# A minibinder against a bacterial maltose/galactoside acetyltransferase domain

The starting design is a 71-residue helical minibinder, set against a bacterial protein containing a maltose/galactoside acetyltransferase domain.

Target sequence: MLRTLLLYLIYWKEKFRLYKQVSFNGFTVVYAFRKSRICWGRNIVINSHSLSNLAGMHQRTILVARDGGKIRLGDNVSVSGTTIYALESVEIGDNTQIGVNTIIMDNDFHPLNITARRMNDRNAIRRKPVRIGNDCFIGMNVIICKGTVLGDRCIVGAGSVVCGVYPDDSVIIGNPAIRKR

Starting design: DDDLDFDDDDEELVERVIDKELTAEQQTALESALENGDDVDDILDSFGDTPDIRKLKKIVRKVGKIARKFR

Folding the sequences together gives this model.
């Protein structure tokens, strides 16, 4: 388990290293476990302080890569109070904006099999890459499930639970989310 | 020197020292100071002086200077 003090130290290390590429507005959890990595484009905005985005942000942004997983944020990406937890791969394309309190995971966090879950068998955690294309708008309070692929210029309505593969220019709404156009 | 020399081995050291050598009060004081960009030196001066503690102090002082810069 990661200690809060360590997360503060890592945050300031990353903020200093990335100050020309990334604007961190408030303490952000940024952690890549051994063999994992987080890759950053340029002109990125990360909102974590509750008033850094006035759309009703409830939590700081959390970016965690584990089990060799990777997170890649393209150029001009913005996120606010967003959780990205990657065990395989989460890619966010250039110019994509992610609304407040959205959660993106390329995995189930725990095994679905009862015995594996009781044993804390991390190898049994199902995982499938998530890719969100360029110029997308992801609304607030969205959940992006493992294996989701959004093409370029997609719009995801607020409150949606998105699982699946959607072509460029899709409008995706609901729980379960369906393509409206 | 503006570079932070803080790698995976330093992370393991920091985690160990936090778990084994710092009180909850000491941890909370540092967290608050780092969050606010406050000076950490007085807090750190109250810590012990084992080799591991000295390494932690060095890392935290560098981070504290950075935090004050962005305050």
């Amino acid at each position: 388990m990661l200690r809060t003090l360590l997360l503060y130290l890592i945050y300031w290390k990353e903020k200093f290293r990335l100050y020309k590429q990334v604007s961190f507005n408030g303490f952000t959890v940024v952690y890549a476990f051994r063999k994992s990595r987080i890759c950053w484009g340029r002109n990125i905005v990360i909102n974590s302080h509750s008033l850094s985005n006035l759309a009703g942000m409830h939590q700081r942004t959390i970016l965690v890569a584990r089990d060799g997983g990777k997170i890649r944020l393209g150029d001009n990406v913005s996120v606010s109070g967003t959780t990205i937890y990657a065990l395989e791969s989460v890619e966010i394309g250039d110019n994509t904006q992610i609304g407040v309190n959205t959660i993106i995971m390329d995995n189930d966090f725990h095994p679905l099999n009862i015995t594996a879950r009781r044993m804390n068998d991390r190898n049994a955690i199902r995982r499938k890459p998530v890719r969100i294309g360029n110029d997308c708008f992801i609304g607030m309070n969205v959940i992006i499930c493992k294996g989701t692929v959004l093409g370029d210029r997609c719009i995801v309505g607020a409150g949606s639970v998105v699982c699946g593969v959607y072509p460029d220019d899709s409008v995706i709404i609901g729980n379960p989310a369906i393509r409206k156009r | 020197d503006d570079d932070l020399d803080f790698d995976d081995d330093d992370e393991e050291l920091v985690e160990r020292v936090i778990d084994k050598e710092l009180t909850a009060e000491q941890q909370t004081a540092l967290e608050s100071a780092l969050e606010n960009g406050d000076d950490v030196d007085d807090i750190l001066d109250s810590f012990g002086d084992t080799p591991d503690i000295r390494k932690l102090k060095k890392i935290v002082r560098k981070v504290g200077k950075i935090a004050r810069k962005f305050r």

The binder gathers around the target's N-terminal helix. Its opening loop lies along target L9, I10, K13 and F16, while helix 1 covers target L5 and L6 and offers acidic side chains to R3, K13 and R34. Helix 2 meets target T4, L5 and Y8, and helix 4 meets target L9, W12, K15, F16 and Y19.

All structures here are computed, and the binding outcomes are derived from them, not measured. Each step makes replacements in the reference, the best design so far, and is compared with it.

## Helices 1 and 2

Step 1. After E11R+E15W, predicted affinity is far lower. Binder E11 touches target I10, forms a salt bridge with K13 and hydrogen bonds to Y31. Arginine trades the polar contacts for a bond to the target's A32 backbone. Binder W15 adds target M1 to its contact with R3, while binder E12 loses its bridge to target R34. Removing acids beside a basic surface may be the cost.

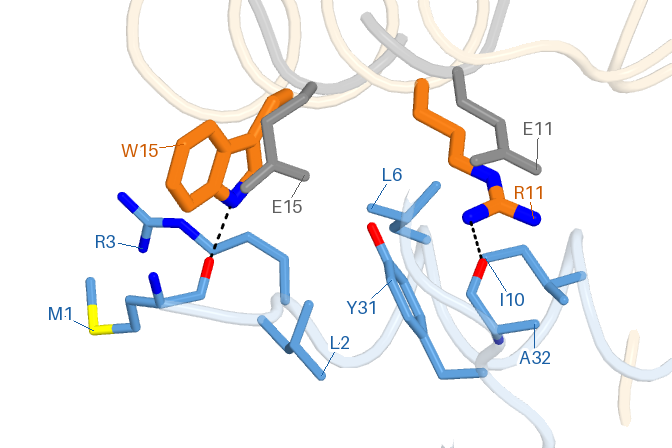
E11R+E15W near target M1, R3, L6, I10 and A32, with old side chains gray, new ones orange and target residues blue. Each close-up shows one of several predicted models, with close polar atoms joined by dashes; the description keeps to bonds found in a majority of the models.

Step 2. Relative to the reference, D9E makes the predicted interaction neither stronger nor weaker. The aspartate only grazes target R34, and the longer glutamate finds no steady partner. Binder E12's bridge to R34 also lapses, at no evident cost.

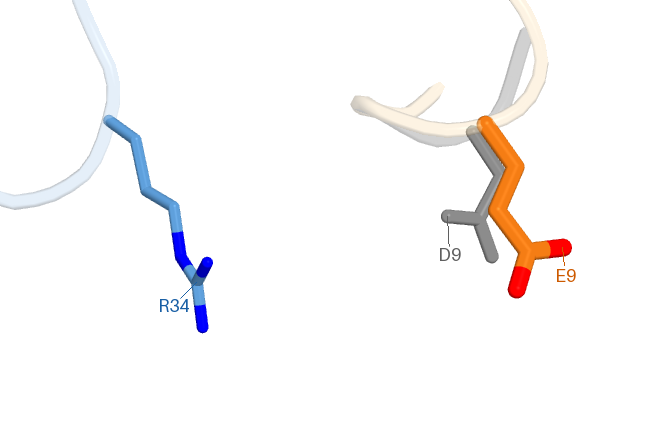
D9E beside target R34.

Step 3. Our model suggests that D19Y+L34I severely hinders recognition of the target. In the reference, binder D19 pairs with target R3, and the backbone of binder L34 bonds to target W12. The variant cannot be placed reliably, so the lost charge and a β-branched residue in helix 2 are only possible causes.

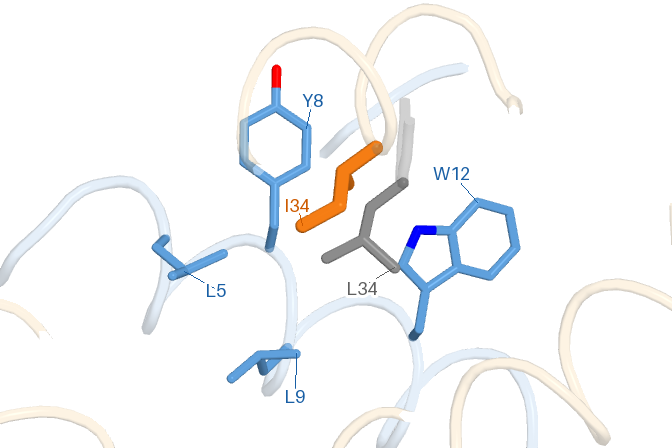
L34I near target L5, Y8, L9 and W12, with the variant laid onto the earlier pose.

Step 4. Against the reference, E15P+E35I loses heavily on predicted affinity. Binder E15 normally rests on target R3, and binder E35 hydrogen bonds to target Y8. Again the binding pose is uncertain. Proline lacks the backbone NH that a helix needs and may disrupt helix 1.

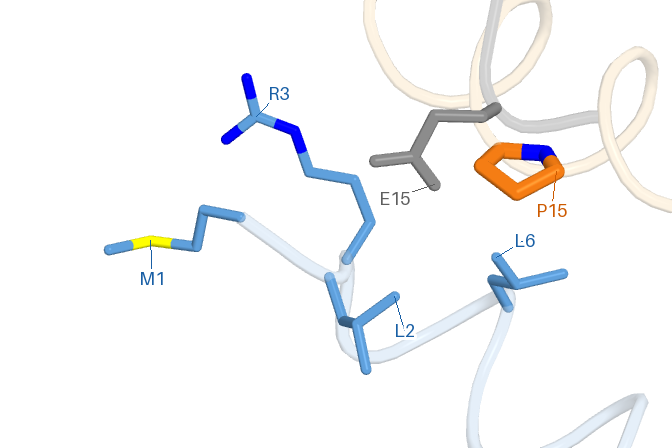
E15P near target M1, L2, R3 and L6, with the variant laid onto the earlier pose.

## The opening loop and helix 4

Step 5. Once F6W+I66V+R71N is made, the predicted interaction is strengthened, and this becomes the reference. Binder W6 keeps the phenylalanine's contacts with target L9 and K13, including a backbone hydrogen bond to K13. Binder V66 still touches target F16, and position 71 has no steady partner either way. The larger ring may cover the target helix better, but the contacts do not explain the gain, which comes despite binder E11 losing its bridge to target K13.

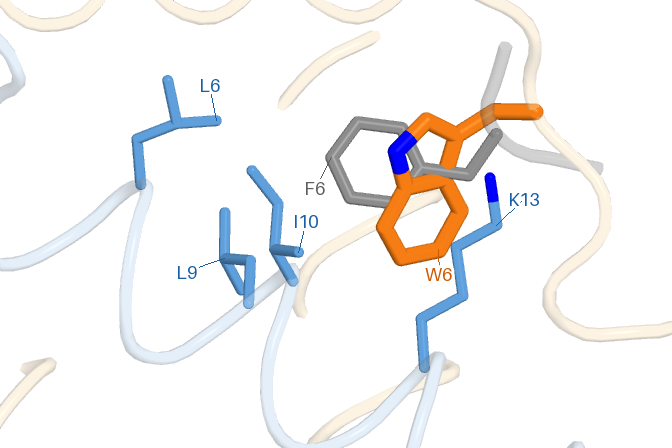
F6W against target L6, L9, I10 and K13.

Step 6. The D1Y+L4P variant has far lower predicted affinity than the reference. Binder D1 lies on target F16, and binder L4 on target K13 and F16, but neither new residue keeps a steady contact. Proline may bend the loop away from this patch.

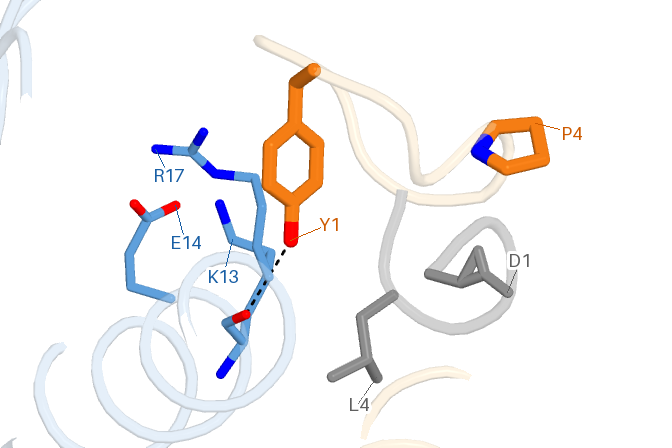
D1Y+L4P near target K13, E14 and R17, with the old binder laid onto the new pose.

Step 7. After A67V, predicted affinity is higher, and the valine is carried forward. Both side chains sit against target W12, so valine's extra methyl groups probably fill the space beside the indole ring more completely.

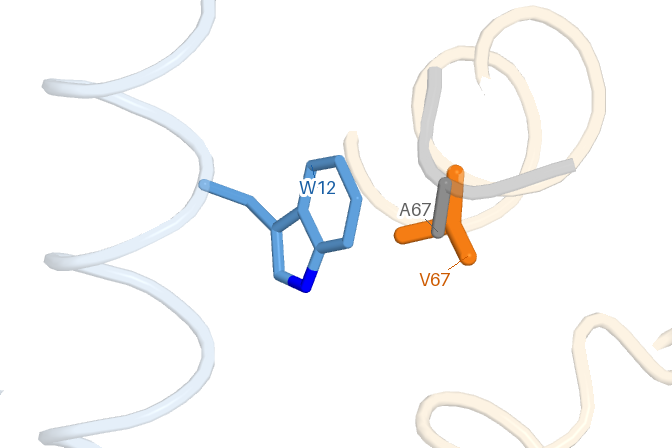
A67V against target W12.

Step 8. Relative to the reference, G37A leaves the predicted interaction about as strong. Neither residue at this binder loop position engages the target, and the glycine stays.

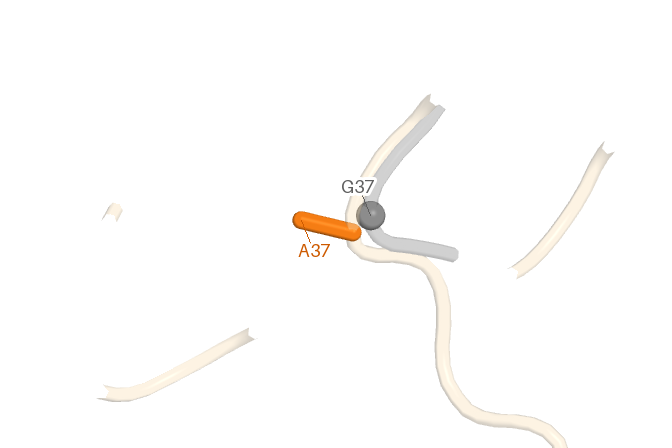
G37A, with no target residue close enough to draw.

Step 9. Our model suggests that Q27V+V67A hinders recognition. Binder Q27 brushes target R3 and L5, whereas valine brushes only L5. Binder A67 still meets target W12, but it undoes the gain of step 7, which could account for the decline.

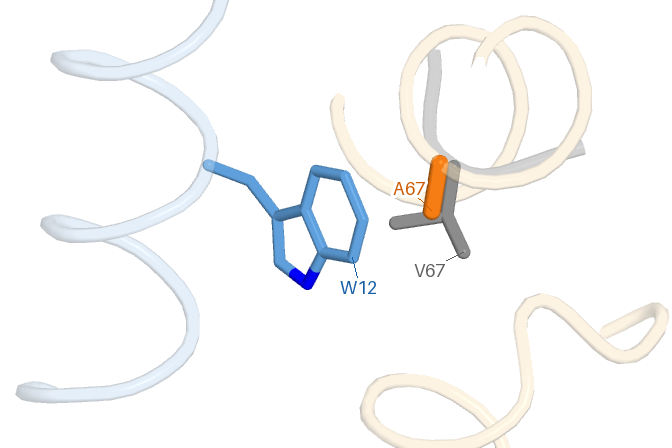
V67A against target W12.

## Along the target helix and its neighboring strand

Step 10. Against the reference, E11Q+V14L wins on predicted affinity and takes its place. Binder Q11 keeps the contact with target I10, settles against Y31, and hydrogen bonds to both Y31 and the A32 backbone. An amide suits such partners because it can both donate and accept. Binder L14 rests firmly on target L6, which valine hardly reaches. Either replacement or both could supply the gain.

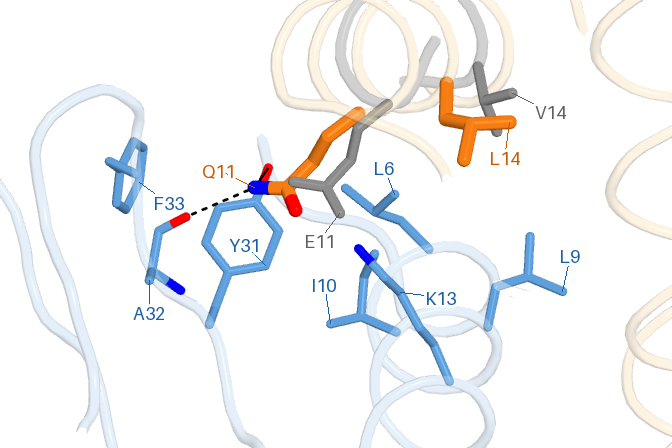
E11Q+V14L among target L6, L9, I10, Y31 and A32.

Step 11. Once L22F+F70D is made, the predicted interaction is badly undermined. Binder F22 makes fuller contact with target L5 than leucine does. However, binder F70 spans target W12, K15, F16 and Y19, and aspartate retains only W12. A small charged group probably serves this aromatic patch poorly. Binder Q11 also loses its hold on target Y31.

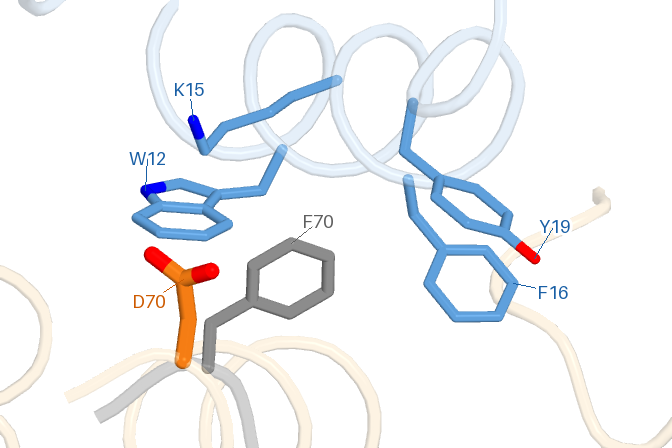
F70D beside target W12, K15, F16 and Y19.

Step 12. The L30M variant has lower predicted affinity. Both side chains touch target L5, but branched leucine may fit more snugly than flexible methionine. Elsewhere, binder Q27 slips off target L5, and binder W6 loses its backbone bond to target K13.

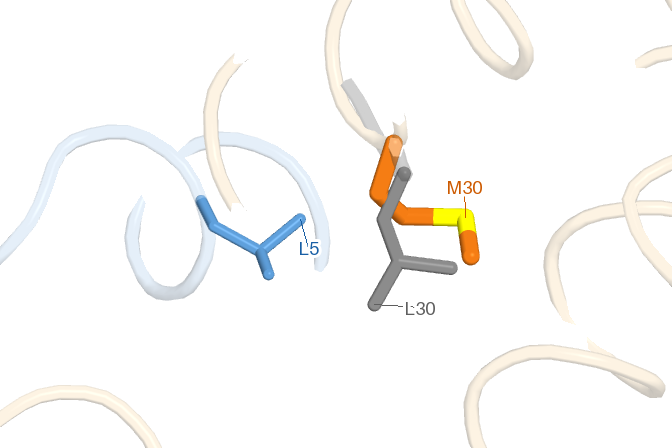
L30M against target L5.

Step 13. After E12K+L22V+E35R, predicted affinity is lower. Lysine gives up binder E12's packing and salt bridge with target R34. Binder V22 loses leucine's faint contact with target L5, while binder R35, like the glutamate, only skims target Y8. The charge reversal near R34 is a plausible cause, though it is not isolated.

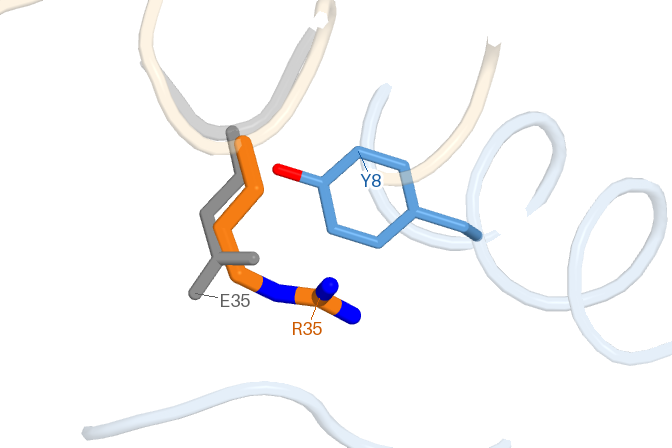
E35R near target Y8.

## The aromatic contacts and the polar rim

Step 14. Relative to the reference, W6D makes the predicted interaction much weaker. The tryptophan lies across target L9, I10 and K13, while aspartate holds none of them. Binder D8 and D9 also let go of target R34, and a new bridge from binder D10 to target K13 does not compensate. This lone replacement suggests that the ring anchors the loop.

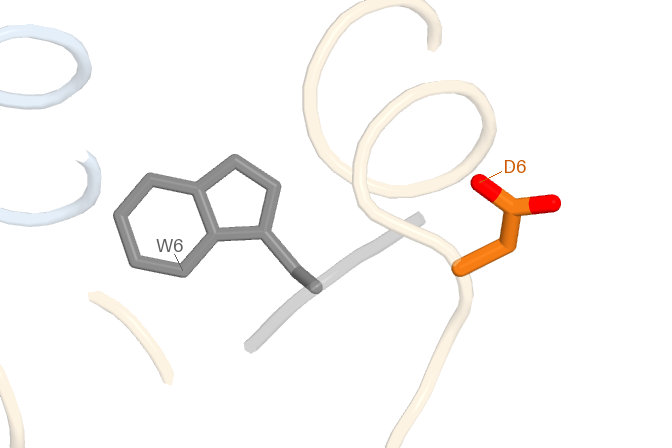
W6D, with the old binder laid onto the new pose and no target residue close enough to draw.

Step 15. Our model suggests that D9E+F70L hinders recognition. Binder L70 keeps target W12 but loses K15, F16 and Y19, so a smaller hydrophobic side chain seems insufficient. D9E is neutral in step 2, but binder D9 now forms a bridge to target R34 that glutamate loses, so it may contribute here.

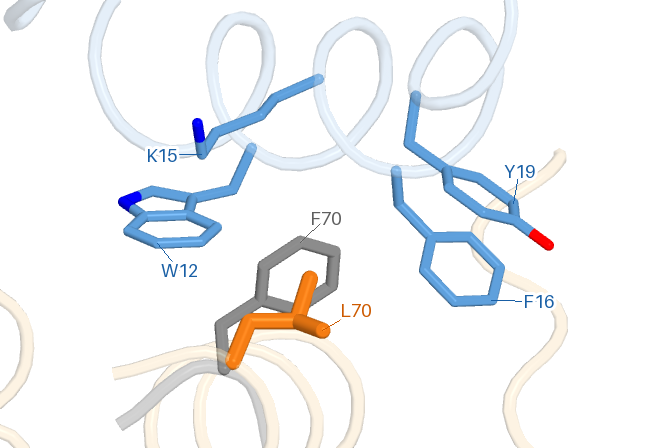
F70L beside target W12, K15, F16 and Y19.

Step 16. Against the reference, D5S+E35K ties on predicted affinity and is not kept. Serine drops binder D5's glancing contact with target K13, while binder K35 lies more fully on target Y8. Binder W6's backbone bond to target K13 disappears, suggesting that this bond is dispensable.

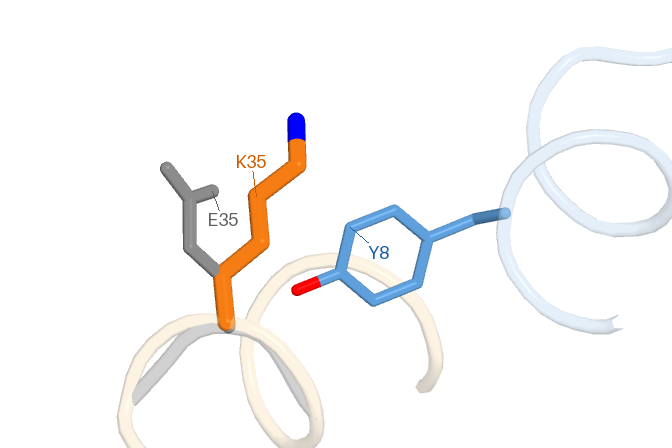
E35K against target Y8.

Step 17. Once L4V+E12R is made, the predicted interaction is undermined. Binder V4 retains leucine's contacts with target K13 and F16. Binder R12 puts a positive charge beside target R34 in place of a salt bridge, and binder D8 and D9 lose that arginine too. Repulsion is the likelier explanation, consistent with step 13.

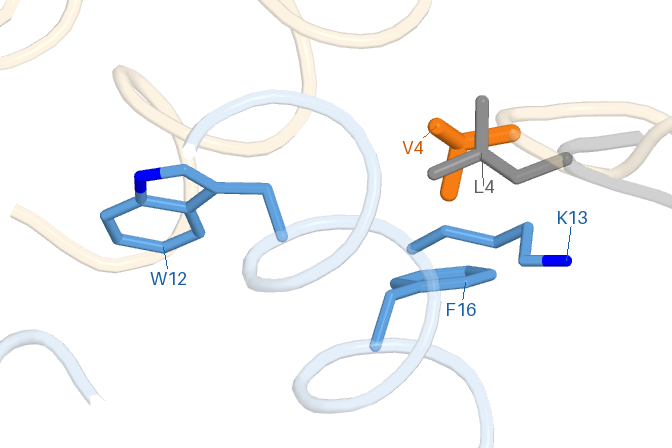
L4V near target W12, K13 and F16.

Step 18. The D1S variant has predicted affinity similar to the reference and is not adopted. Binder D1 now scarcely meets target F16, and serine makes no steady contact, so this terminal side chain appears to matter little.

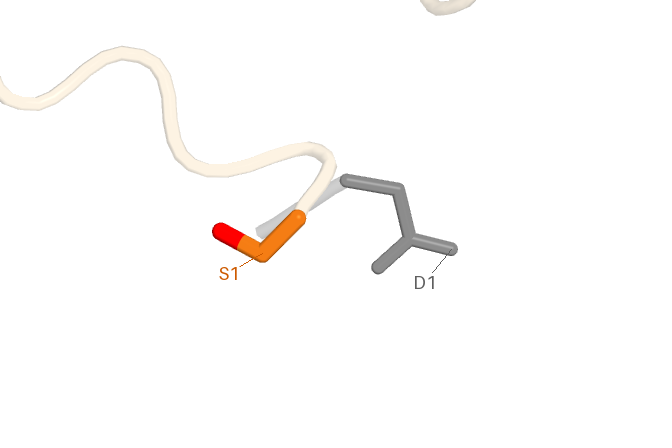
D1S, with no target residue close enough to draw.

## The whole interface

The best design is the reference from step 10, carrying F6W+E11Q+V14L+I66V+A67V+R71N. Its interface is confidently modelled, and its predicted binding is far better than that of the starting design.

Final design: DDDLDWDDDDQELLERVIDKELTAEQQTALESALENGDDVDDILDSFGDTPDIRKLKKIVRKVGKVVRKFN

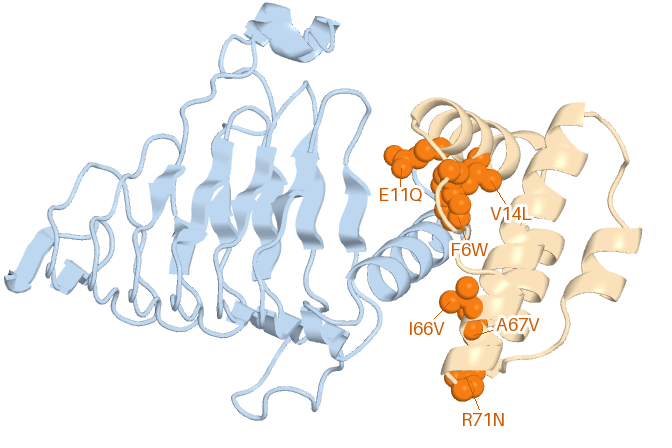
The final complex, with the target pale blue, the binder pale orange and side chains that differ from the start as orange spheres.

The predictions favor close hydrophobic coverage of the target's N-terminal helix. That means a large aromatic at binder position 6 over target L9, I10 and K13, and phenylalanine at binder 70 across target W12, K15, F16 and Y19. Single replacements support valine over alanine at binder 67 against target W12, and leucine over methionine at binder 30 against target L5. Leucine at binder 14 on target L6 and glutamine at binder 11 beside target Y31 and A32 are favored as a pair.

At the rim, the predictions favor keeping acids at binder 12 and 19, facing target R34 and R3, though that evidence comes from combined replacements. Binder positions 1, 5, 35 and 37 tolerate some change. The choices to avoid are small or charged residues in place of the aromatic anchors, positive charge facing target R34, and probably proline at binder 4 or within helix 1.